Student: The target is a polymerase nucleotidyl transferase domain-containing protein from the Bacteroidota/Chlorobiota group: MPEAHPSSEDSPASSDREIQSIRSQLREALPRLREKYAIDRLYLHGSRVREEASPESDLDVLVDFQDTMAGREVSLLDFIALKQELEELLSMEVDLGERKALRGPAGEKIQEEAESI

The starting binder is a nanobody: QVQLVESGGGLVQPGGSLRLSCAASRSTFILNSMGWYRQAPGKERESVASHYGFNYTDYADSVKGRFTISRDNAKNTVYLQMNSLKPEDTAVYYCTTWNPRTDEESWGQGTQVTVSS

The predicted pose of the binder on its target:
């Protein structure tokens, strides 16, 4: 990681406000996203939650779909559309995954650090 | 029902490499988990590597850095590149898929990998 940074950005408070702004935007959009994409919950995880992110870091997002999706396949187009809508909403790159698909030790660590919106 | 056909197993010397392939009989959705398990004689079946969605992968600690899982959605195929093989990697390797929304799971019949001098 870079050793030298602008002095205005070495404060933990500025990183904390960035993640809180992201959470606020997602929270405000969540009712619409729930209706449009049948989402139950969104989660953040990864470097931004661990406060290790650089400005170029992707935002790592996990989704749970509503129980009404039980027995239905989530289409690739719907998943891509959700990803793109999140990227437009937040003006940043989003890595989107389905929380329930995660397995194994790495999946368990991701789920342990994940924070619900 | 998705049918899975493994190929690429065989006999190899320690330090050698093999590439396993697993072709699905029909398109599997990108959000389904696809992966590899193995079972050595007298041992329980264990997870080796899994691929979830676009960018999420997981590996057993014993194979990290040596094995790489990849997925070609256009060919409905998942691969396991196995490098630096050890006698302890000797097992039947099974390809599997799991749909977290329906809890449907499919398994191939397995392919033998034998690492022996």
């Amino acid at each position: 990681m870079p050793e030298a940074h602008p002095s205005s950005e070495d404060s933990p408070a500025s990183s904390d406000r960035e993640i809180q702004s992201i959470r606020s935007q997602l929270r405000e959009a969540l009712p619409r996203l729930r209706e449009k994409y049948a989402i139950d919950r969104l989660y953040l995880h990864g470097s931004r939650v661990r406060e290790e992110a650089s400005p170029e870091s992707d935002l790592d997002v996990l989704v749970d779909f509503q129980d009404t999706m039980a027995g239905r396949e989530v289409s690739l187009l719907d998943f891509i559309a959700l990803k793109q809508e999140l990227e437009e909403l937040l003006s940043m790159e989003v890595d989107l995954g389905e929380r329930k698909a995660l397995r194994g030790p790495a999946g368990e660590k991701i789920q342990e650090e994940a924070e619900s919106i | 029902q998705v049918q899975l056909v493994e190929s690429g197993g065989g006999l190899v010397q320690p330090g050698g490499s093999l590439r396993l392939s697993c072709a699905a009989s029909r398109s599997t959705f990108i959000l389904n988990s696809m992966g590899w398990y193995r079972q050595a004689p007298g041992k329980e079946r264990e997870s080796v590597a899994s691929h979830y969605g676009f960018n999420y992968t997981d590996y057993a600690d014993s194979v990290k850095g040596r094995f790489t899982i990849s997925r070609d959605n256009a060919k409905n195929t998942v691969y396991l590149q196995m490098n630096s093989l050890k006698p302890e990697d000797t097992a039947v390797y099974y390809c599997t898929t799991w749909n977290p929304r329906t809890d449907e799971e499919s398994w191939g019949q397995g392919t033998q990998v034998t690492v022996s001098s």

How does it sit?

Tutor: All structures and outcomes here are predictions, with no experimental affinity data behind them. Numbering runs sequentially along each chain. The binder's CDR1 rests I30 and L31 on a hydrophobic patch of target V74, L76 and F79. CDR2 shares that patch through F54 and reaches target H45 and R103 with Y56 and Y52. CDR3 lies along target E98, K100 and A101, forming salt bridges from R101 to target E98 and from E105 to target R103. This design is our first baseline.

Student: The first step is F29E/Y52S/R101M. F29 has no steady contact, Y52 lies against target A101, L102 and R103, and R101 pairs with target E98. Does it enhance binding?

Tutor: No, it reduces predicted binding, and no reliable pose emerges. Serine is much smaller than tyrosine and methionine cannot form a salt bridge, so either could contribute.

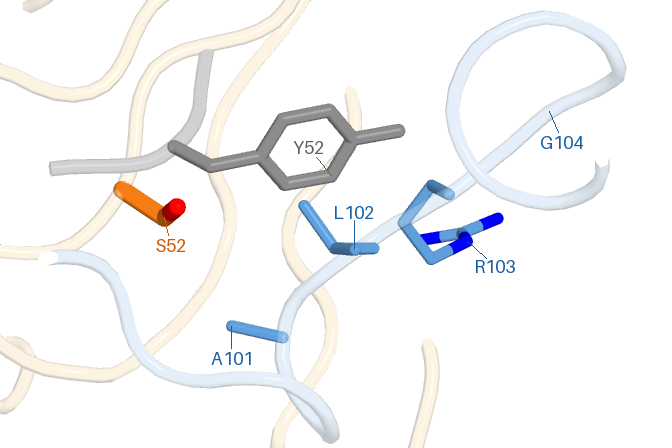
Y52S near target A101, L102 and R103, with the old side chain gray, the new one orange and target residues blue. Dashes in these pictures mark polar contacts in a single prediction; only those that persist from model to model count as bonds in the text.

Student: Y56F/R101K/E105S alters both salt-bridging residues and the tyrosine that hydrogen-bonds to target H45. Should it bind worse than the baseline?

Tutor: Yes, it is predicted to, with no dependable pose. Lysine keeps the charge, but the lost hydroxyl and carboxylate may cost two polar links.

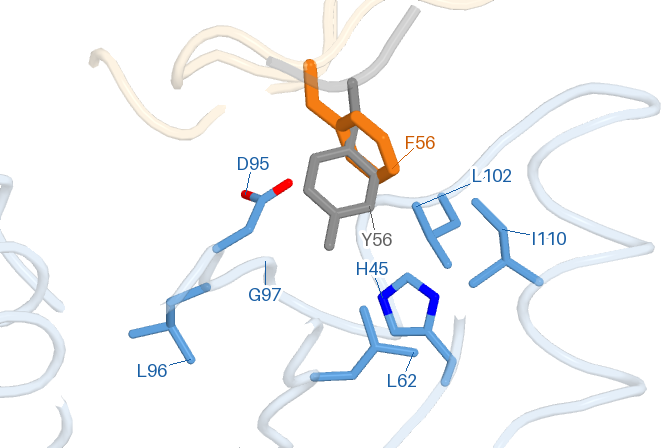
Y56F near target H45, L62 and G97.

Student: Should I prioritize N32D/F54E/R101Y? N32 has no steady partner, F54 nestles against target L76, F79 and I80, and R101 meets target V74 and E98.

Tutor: No, predicted binding falls and the placement is uncertain. A carboxylate probably suits that oily patch badly, and the arginine's charge goes too.

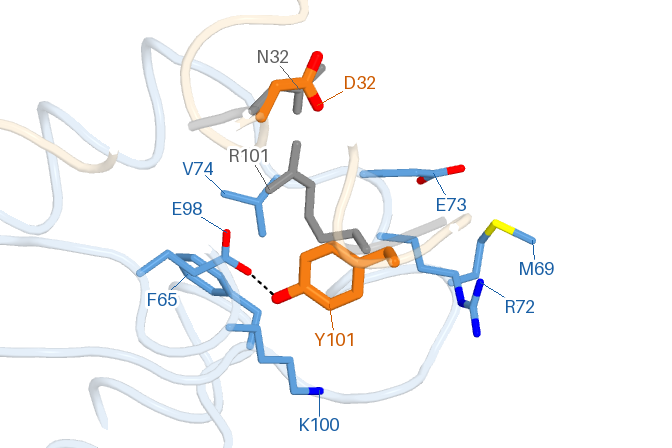
R101Y and N32D near target V74 and E98.

Student: How does F54I/Y56F/R101Q look? Those residues touch target F79, H45 and E98, respectively.

Tutor: Poor: modelled binding deteriorates, without a clear pose. Isoleucine stays hydrophobic, but a hydrogen bond and a salt bridge may be too much to give up together.

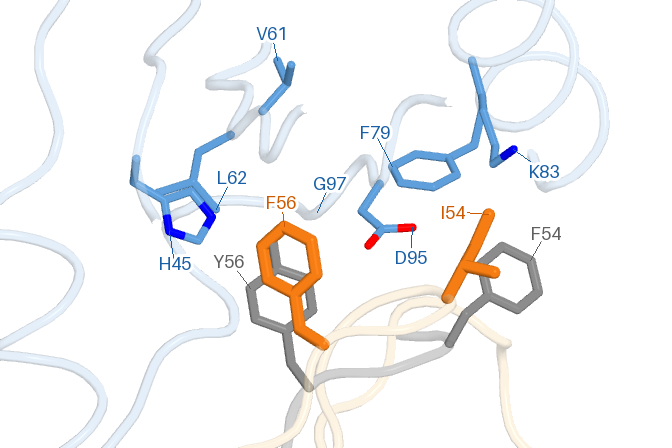
Y56F and F54I near target H45, L62 and F79.

Student: Is F29W/Y56K/T102I a better binder? F29 is free, Y56 bonds to target H45 and contacts L62, G97 and I110, and T102 rests on target G71.

Tutor: No, it is predicted to be on par, so the baseline stays. K56 keeps the hydrogen bond and adds salt bridges to target D60 and D95, which may offset lost packing. Neither W29 nor I102 makes steady contact.

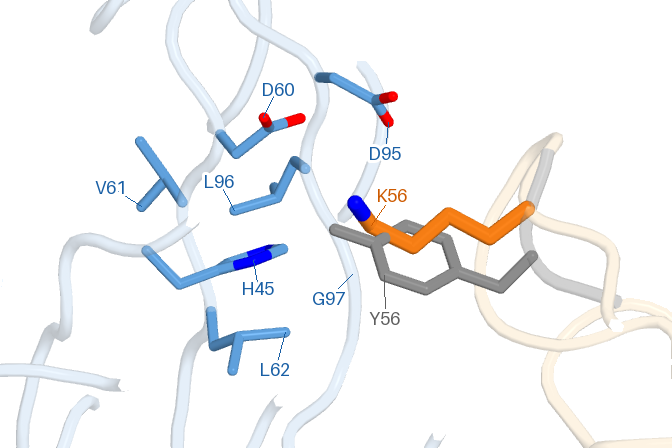
Y56K near target H45, D60 and D95.

Student: Does L31D/Y56W/T57A enhance binding? L31 leans on target V74 and F79, Y56 bonds to target H45, and T57 has no regular partner.

Tutor: No, computed binding drops, and the pose is unresolved. Aspartate may be unwelcome on the hydrophobic patch, and tryptophan may be too bulky.

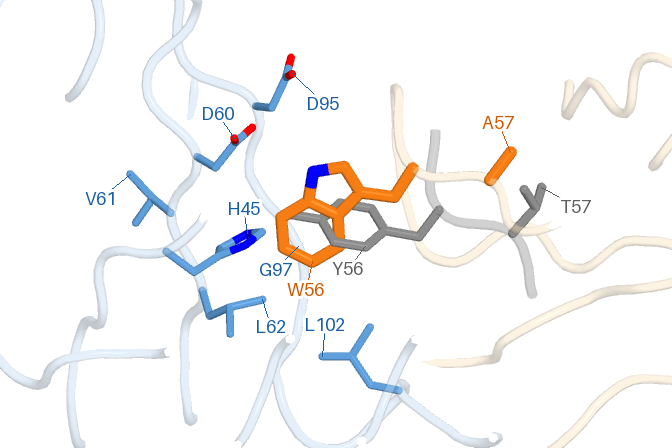
Y56W and T57A near target H45, L62 and D95.

Student: In I30T/Y52R/R101M, I30 touches target L76, Y52 bonds to the target R103 backbone, and R101 pairs with target E98. Should it bind worse?

Tutor: Yes, far worse by prediction, with no trustworthy pose. R101M also appears in the milder first step, so the extra damage may come from a polar threonine by target L76 or a positive charge beside target R103.

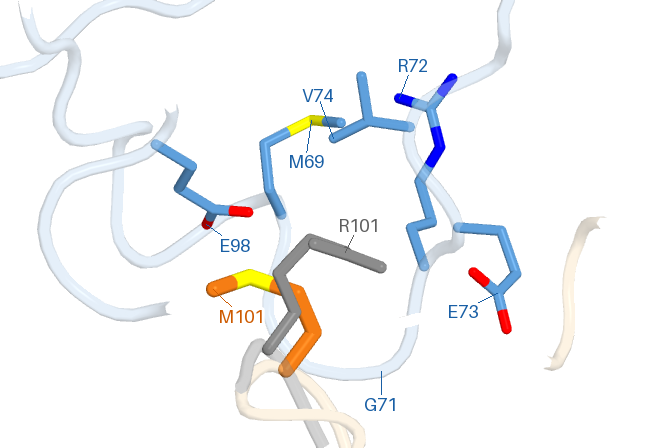
R101M near target V74 and E98, with the variant laid onto the earlier design's pose.

Student: Should I prioritize Y56I/T57P/P100L? Y56 bonds to target H45, T57 is free, and P100 fits against target E98, K100 and A101.

Tutor: No, expected binding falls, and no pose is convincing. Isoleucine cannot keep that hydrogen bond, and adding or removing a proline could reshape either loop.

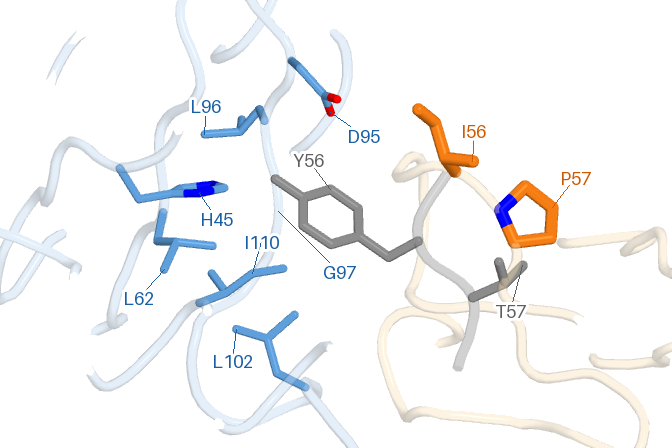
Y56I and T57P near target H45, L62 and G97.

Student: How does Y52F/Y56A/P100R look? The tyrosines bond to target R103 and H45, and the proline lies beside target K100.

Tutor: Poor, with weaker predicted binding and no settled pose. Both hydroxyls disappear, and arginine may be repelled by the target's lysine.

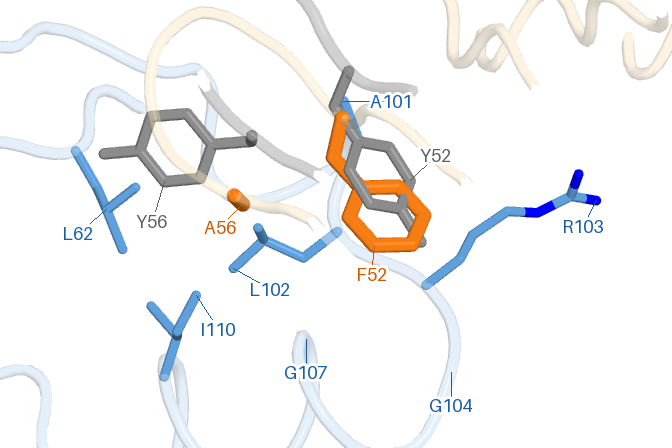
Y56A and Y52F near target L62, L102 and R103.

Student: Is Y56L/R101N/E105Y the better binder? It replaces the partners of target H45, E98 and R103.

Tutor: No, it is modelled as poorer, without a reliable placement. Both salt bridges become impossible, and leucine offers no hydrogen bond, which plausibly leaves too few polar anchors.

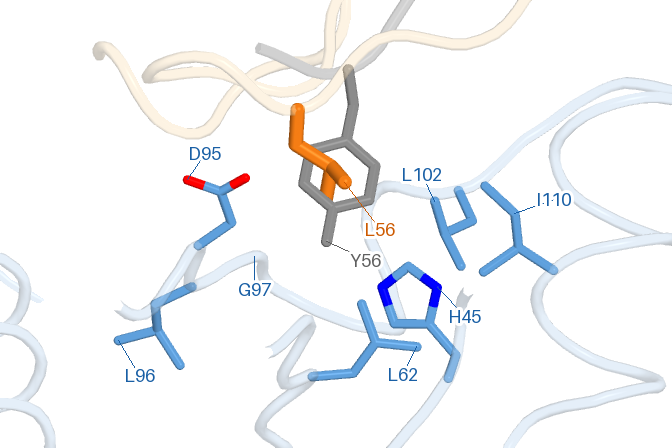
Y56L near target H45, L62 and I110.

Student: Does F29V/N32S/N99Y enhance binding? F29 and N32 lack steady contacts, and N99 only grazes target E73.

Tutor: No, predicted binding is reduced and the pose uncertain. The contacts don't explain this; perhaps these residues support the loops' shapes.

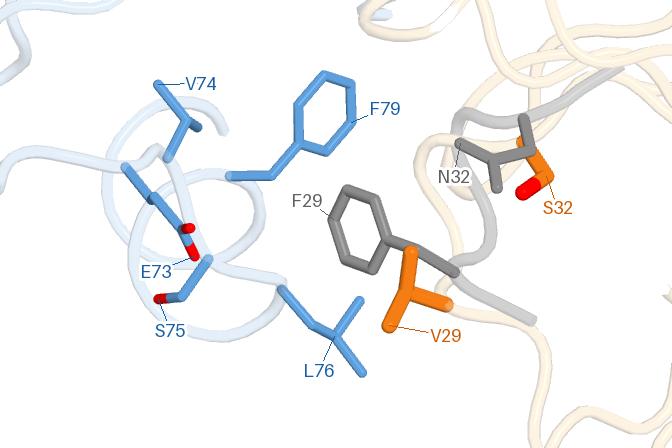
F29V and N32S near target E73, V74 and L76.

Student: In N32F/N55I/D58E, N32 is free, N55 hydrogen-bonds to target D95, and D58 bonds to the target A106 backbone. Should it bind worse?

Tutor: No, it should be about the same, so the baseline stands. The pose shifts: I55 settles on target L62, G97 and L102, E58 only brushes target A106, and F32 stays free. Y56 takes over Y52's bond to the target R103 backbone and adds one to target G107. Gains and losses seem to cancel.

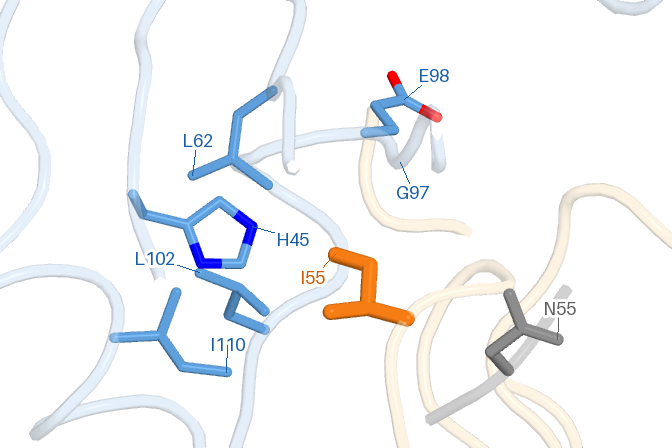
N55I near target L62, G97 and L102, with the old binder laid onto the new pose.

Student: Should I prioritize T28N/S33N/Y52Q? T28 is free, S33 skims target A101 and R103, and Y52 covers target A101 to R103, bonding to the R103 backbone.

Tutor: Yes, predicted binding rises, and all three substitutions enter the baseline. Q52 keeps that bond and still contacts target L102 and R103, while N28 and N33 touch little or nothing. G53 gains a backbone hydrogen bond with target E98, and F54 reaches target V74 and E98, though L31 leaves its patch. The slimmer glutamine may let CDR2 settle closer, but its effect isn't isolated.

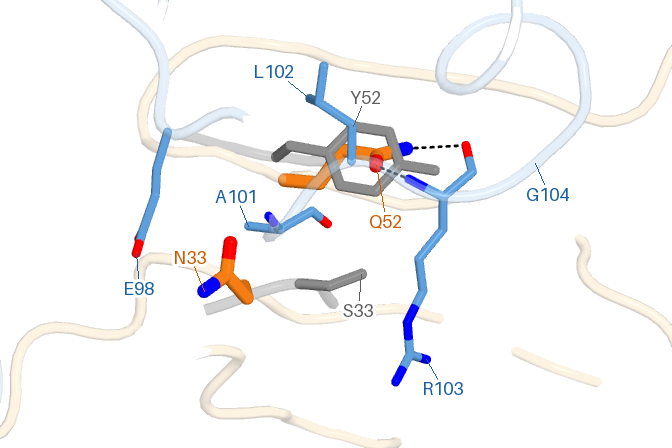
Y52Q and S33N near target E98, A101 and R103.

Student: How does N55R/N99H/R101Y look? N55 now grazes target D95 and L96, N99 grazes target E73, and R101 still pairs with target E98.

Tutor: Very poor: computed binding deteriorates sharply, with no credible pose. Losing the salt bridge is one suspect, and crowding by R55 another.

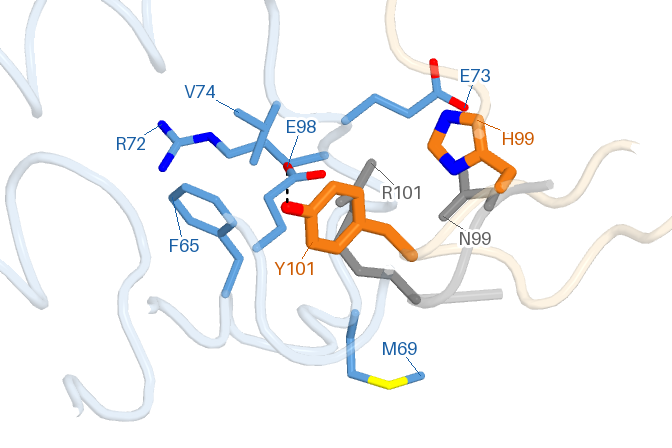
R101Y and N99H near target E73, V74 and E98.

Student: Is F29M/P100S/R101L better than the baseline? F29 now rests on target E73, P100 on target K100 and A101, and R101 on target V74 and E98.

Tutor: No, it is predicted to be poorer. M29 loses contact, S100 keeps the packing and hydrogen-bonds to target E98, and L101 finds target F65. But both salt bridges and G53's backbone bond vanish, and the new contacts apparently cannot compensate.

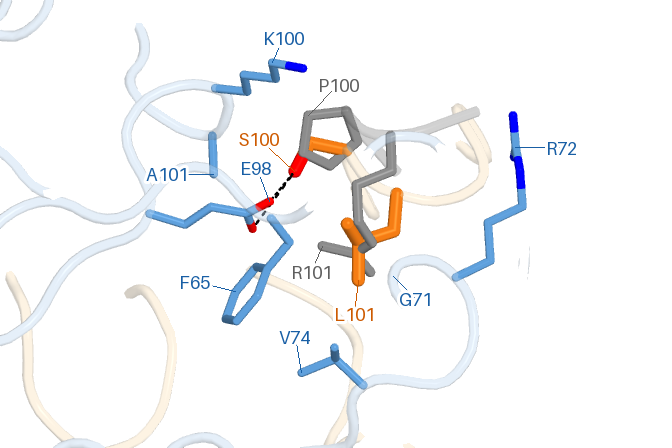
R101L and P100S near target F65, E98 and K100.

Student: Does N32F/Q52Y/D58E enhance binding? N32 brushes target V74 and L76, Q52 bonds to target R103, and D58 skims target R103 and A106.

Tutor: No, it reduces predicted binding and leaves the pose unclear. Restoring tyrosine may undo the closer fit, although the other two substitutions were previously tolerated only in a shifted pose with I55.

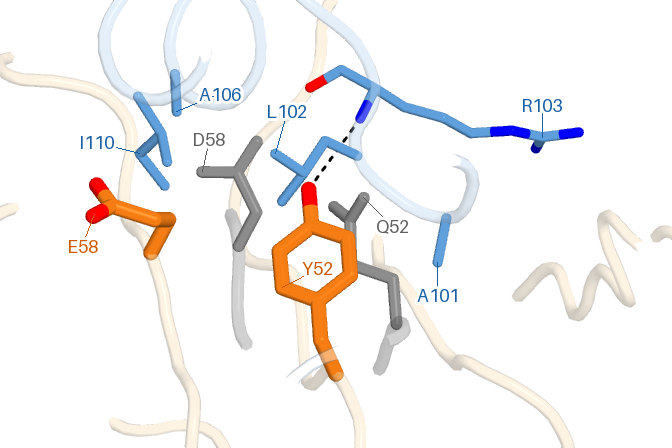
Q52Y and D58E near target L102, R103 and A106.

Student: In N32P/N55V/W98Y, the asparagines lightly touch target V74 and L76, and D95 and L96, respectively. W98 lies on target R103 and bonds to the A101 backbone. Should it bind worse?

Tutor: No, it is predicted to bind far better, and becomes the baseline with all three substitutions. The pose shifts, setting P32 on target E98 and A101 and V55 on target L102. Y98 keeps the R103 contact without the hydrogen bond. N28 and I30 gain backbone bonds to target L76 and V74, while Q52 and F54 lose some packing. Proline may brace CDR1, and valine suits a leucine neighbor, but credit belongs to the set.

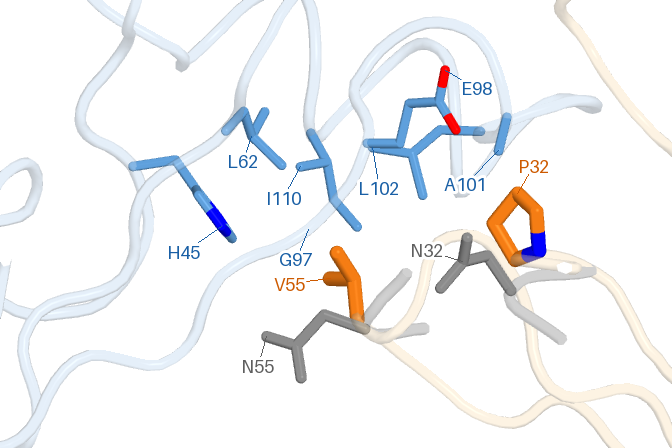
N55V and N32P near target E98, A101 and L102, with the old binder laid onto the new pose.

Student: Should I prioritize P32F/G53W/P100L? Both prolines press on target E98 and A101, and G53 bonds backbone to backbone with target E98.

Tutor: No, predicted binding falls steeply, with no dependable pose. All three add bulk where the chains approach closely, so crowding is likely.

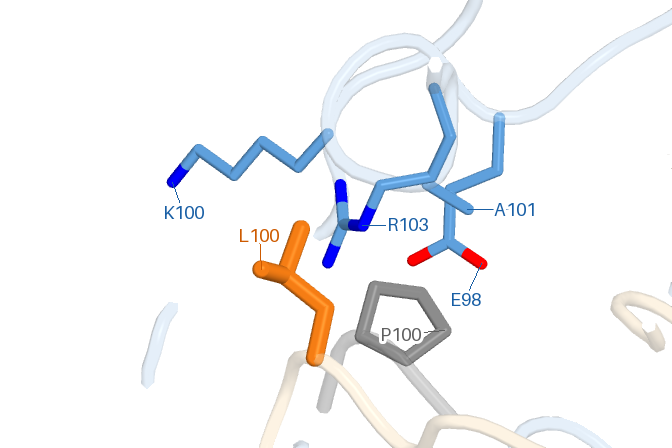
P100L near target E98, K100 and A101.

Student: Which design is best overall?

Tutor: The one carrying T28N/N32P/S33N/Y52Q/N55V/W98Y, predicted to bind far better than the start, with a moderately confident interface: QVQLVESGGGLVQPGGSLRLSCAASRSNFILPNMGWYRQAPGKERESVASHQGFVYTDYADSVKGRFTISRDNAKNTVYLQMNSLKPEDTAVYYCTTYNPRTDEESWGQGTQVTVSS

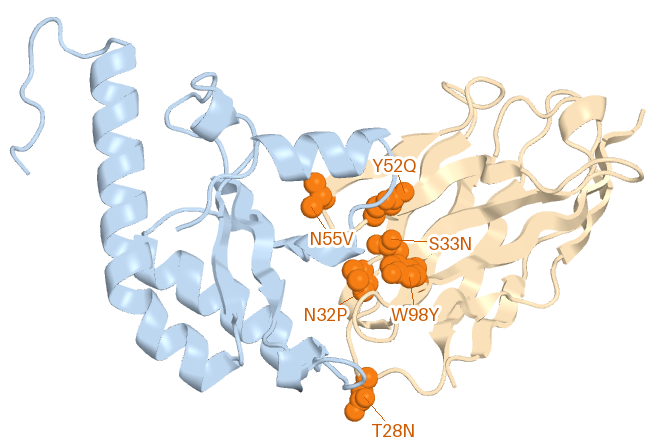
The whole final complex, with the target pale blue, the binder pale orange and side chains that differ from the start as orange spheres.

Student: What does this target want from a binder?

Tutor: The predictions favor compact residues against target E98 and A101, namely the binder's P32, G53 and P100, and hydrophobic ones on target V74, L76, F79 and L102, namely I30, F54 and V55. Backbone hydrogen bonds from N28 and I30 hold CDR1 to the target.

They also favor hydrogen-bonding side chains at binder positions 33, 52 and 56, which reach the target backbone at A101, R103 and G107, with Y98 lying on target R103. Keep the binder's R101 for target E98 and its E105 for target R103: every variant replacing either is predicted to bind worse, even with lysine at 101.

Avoid acids on the hydrophobic patch, bulk at binder positions 53 and 100, and purely nonpolar residues at 56. Since substitutions always come in groups, these preferences remain inferences.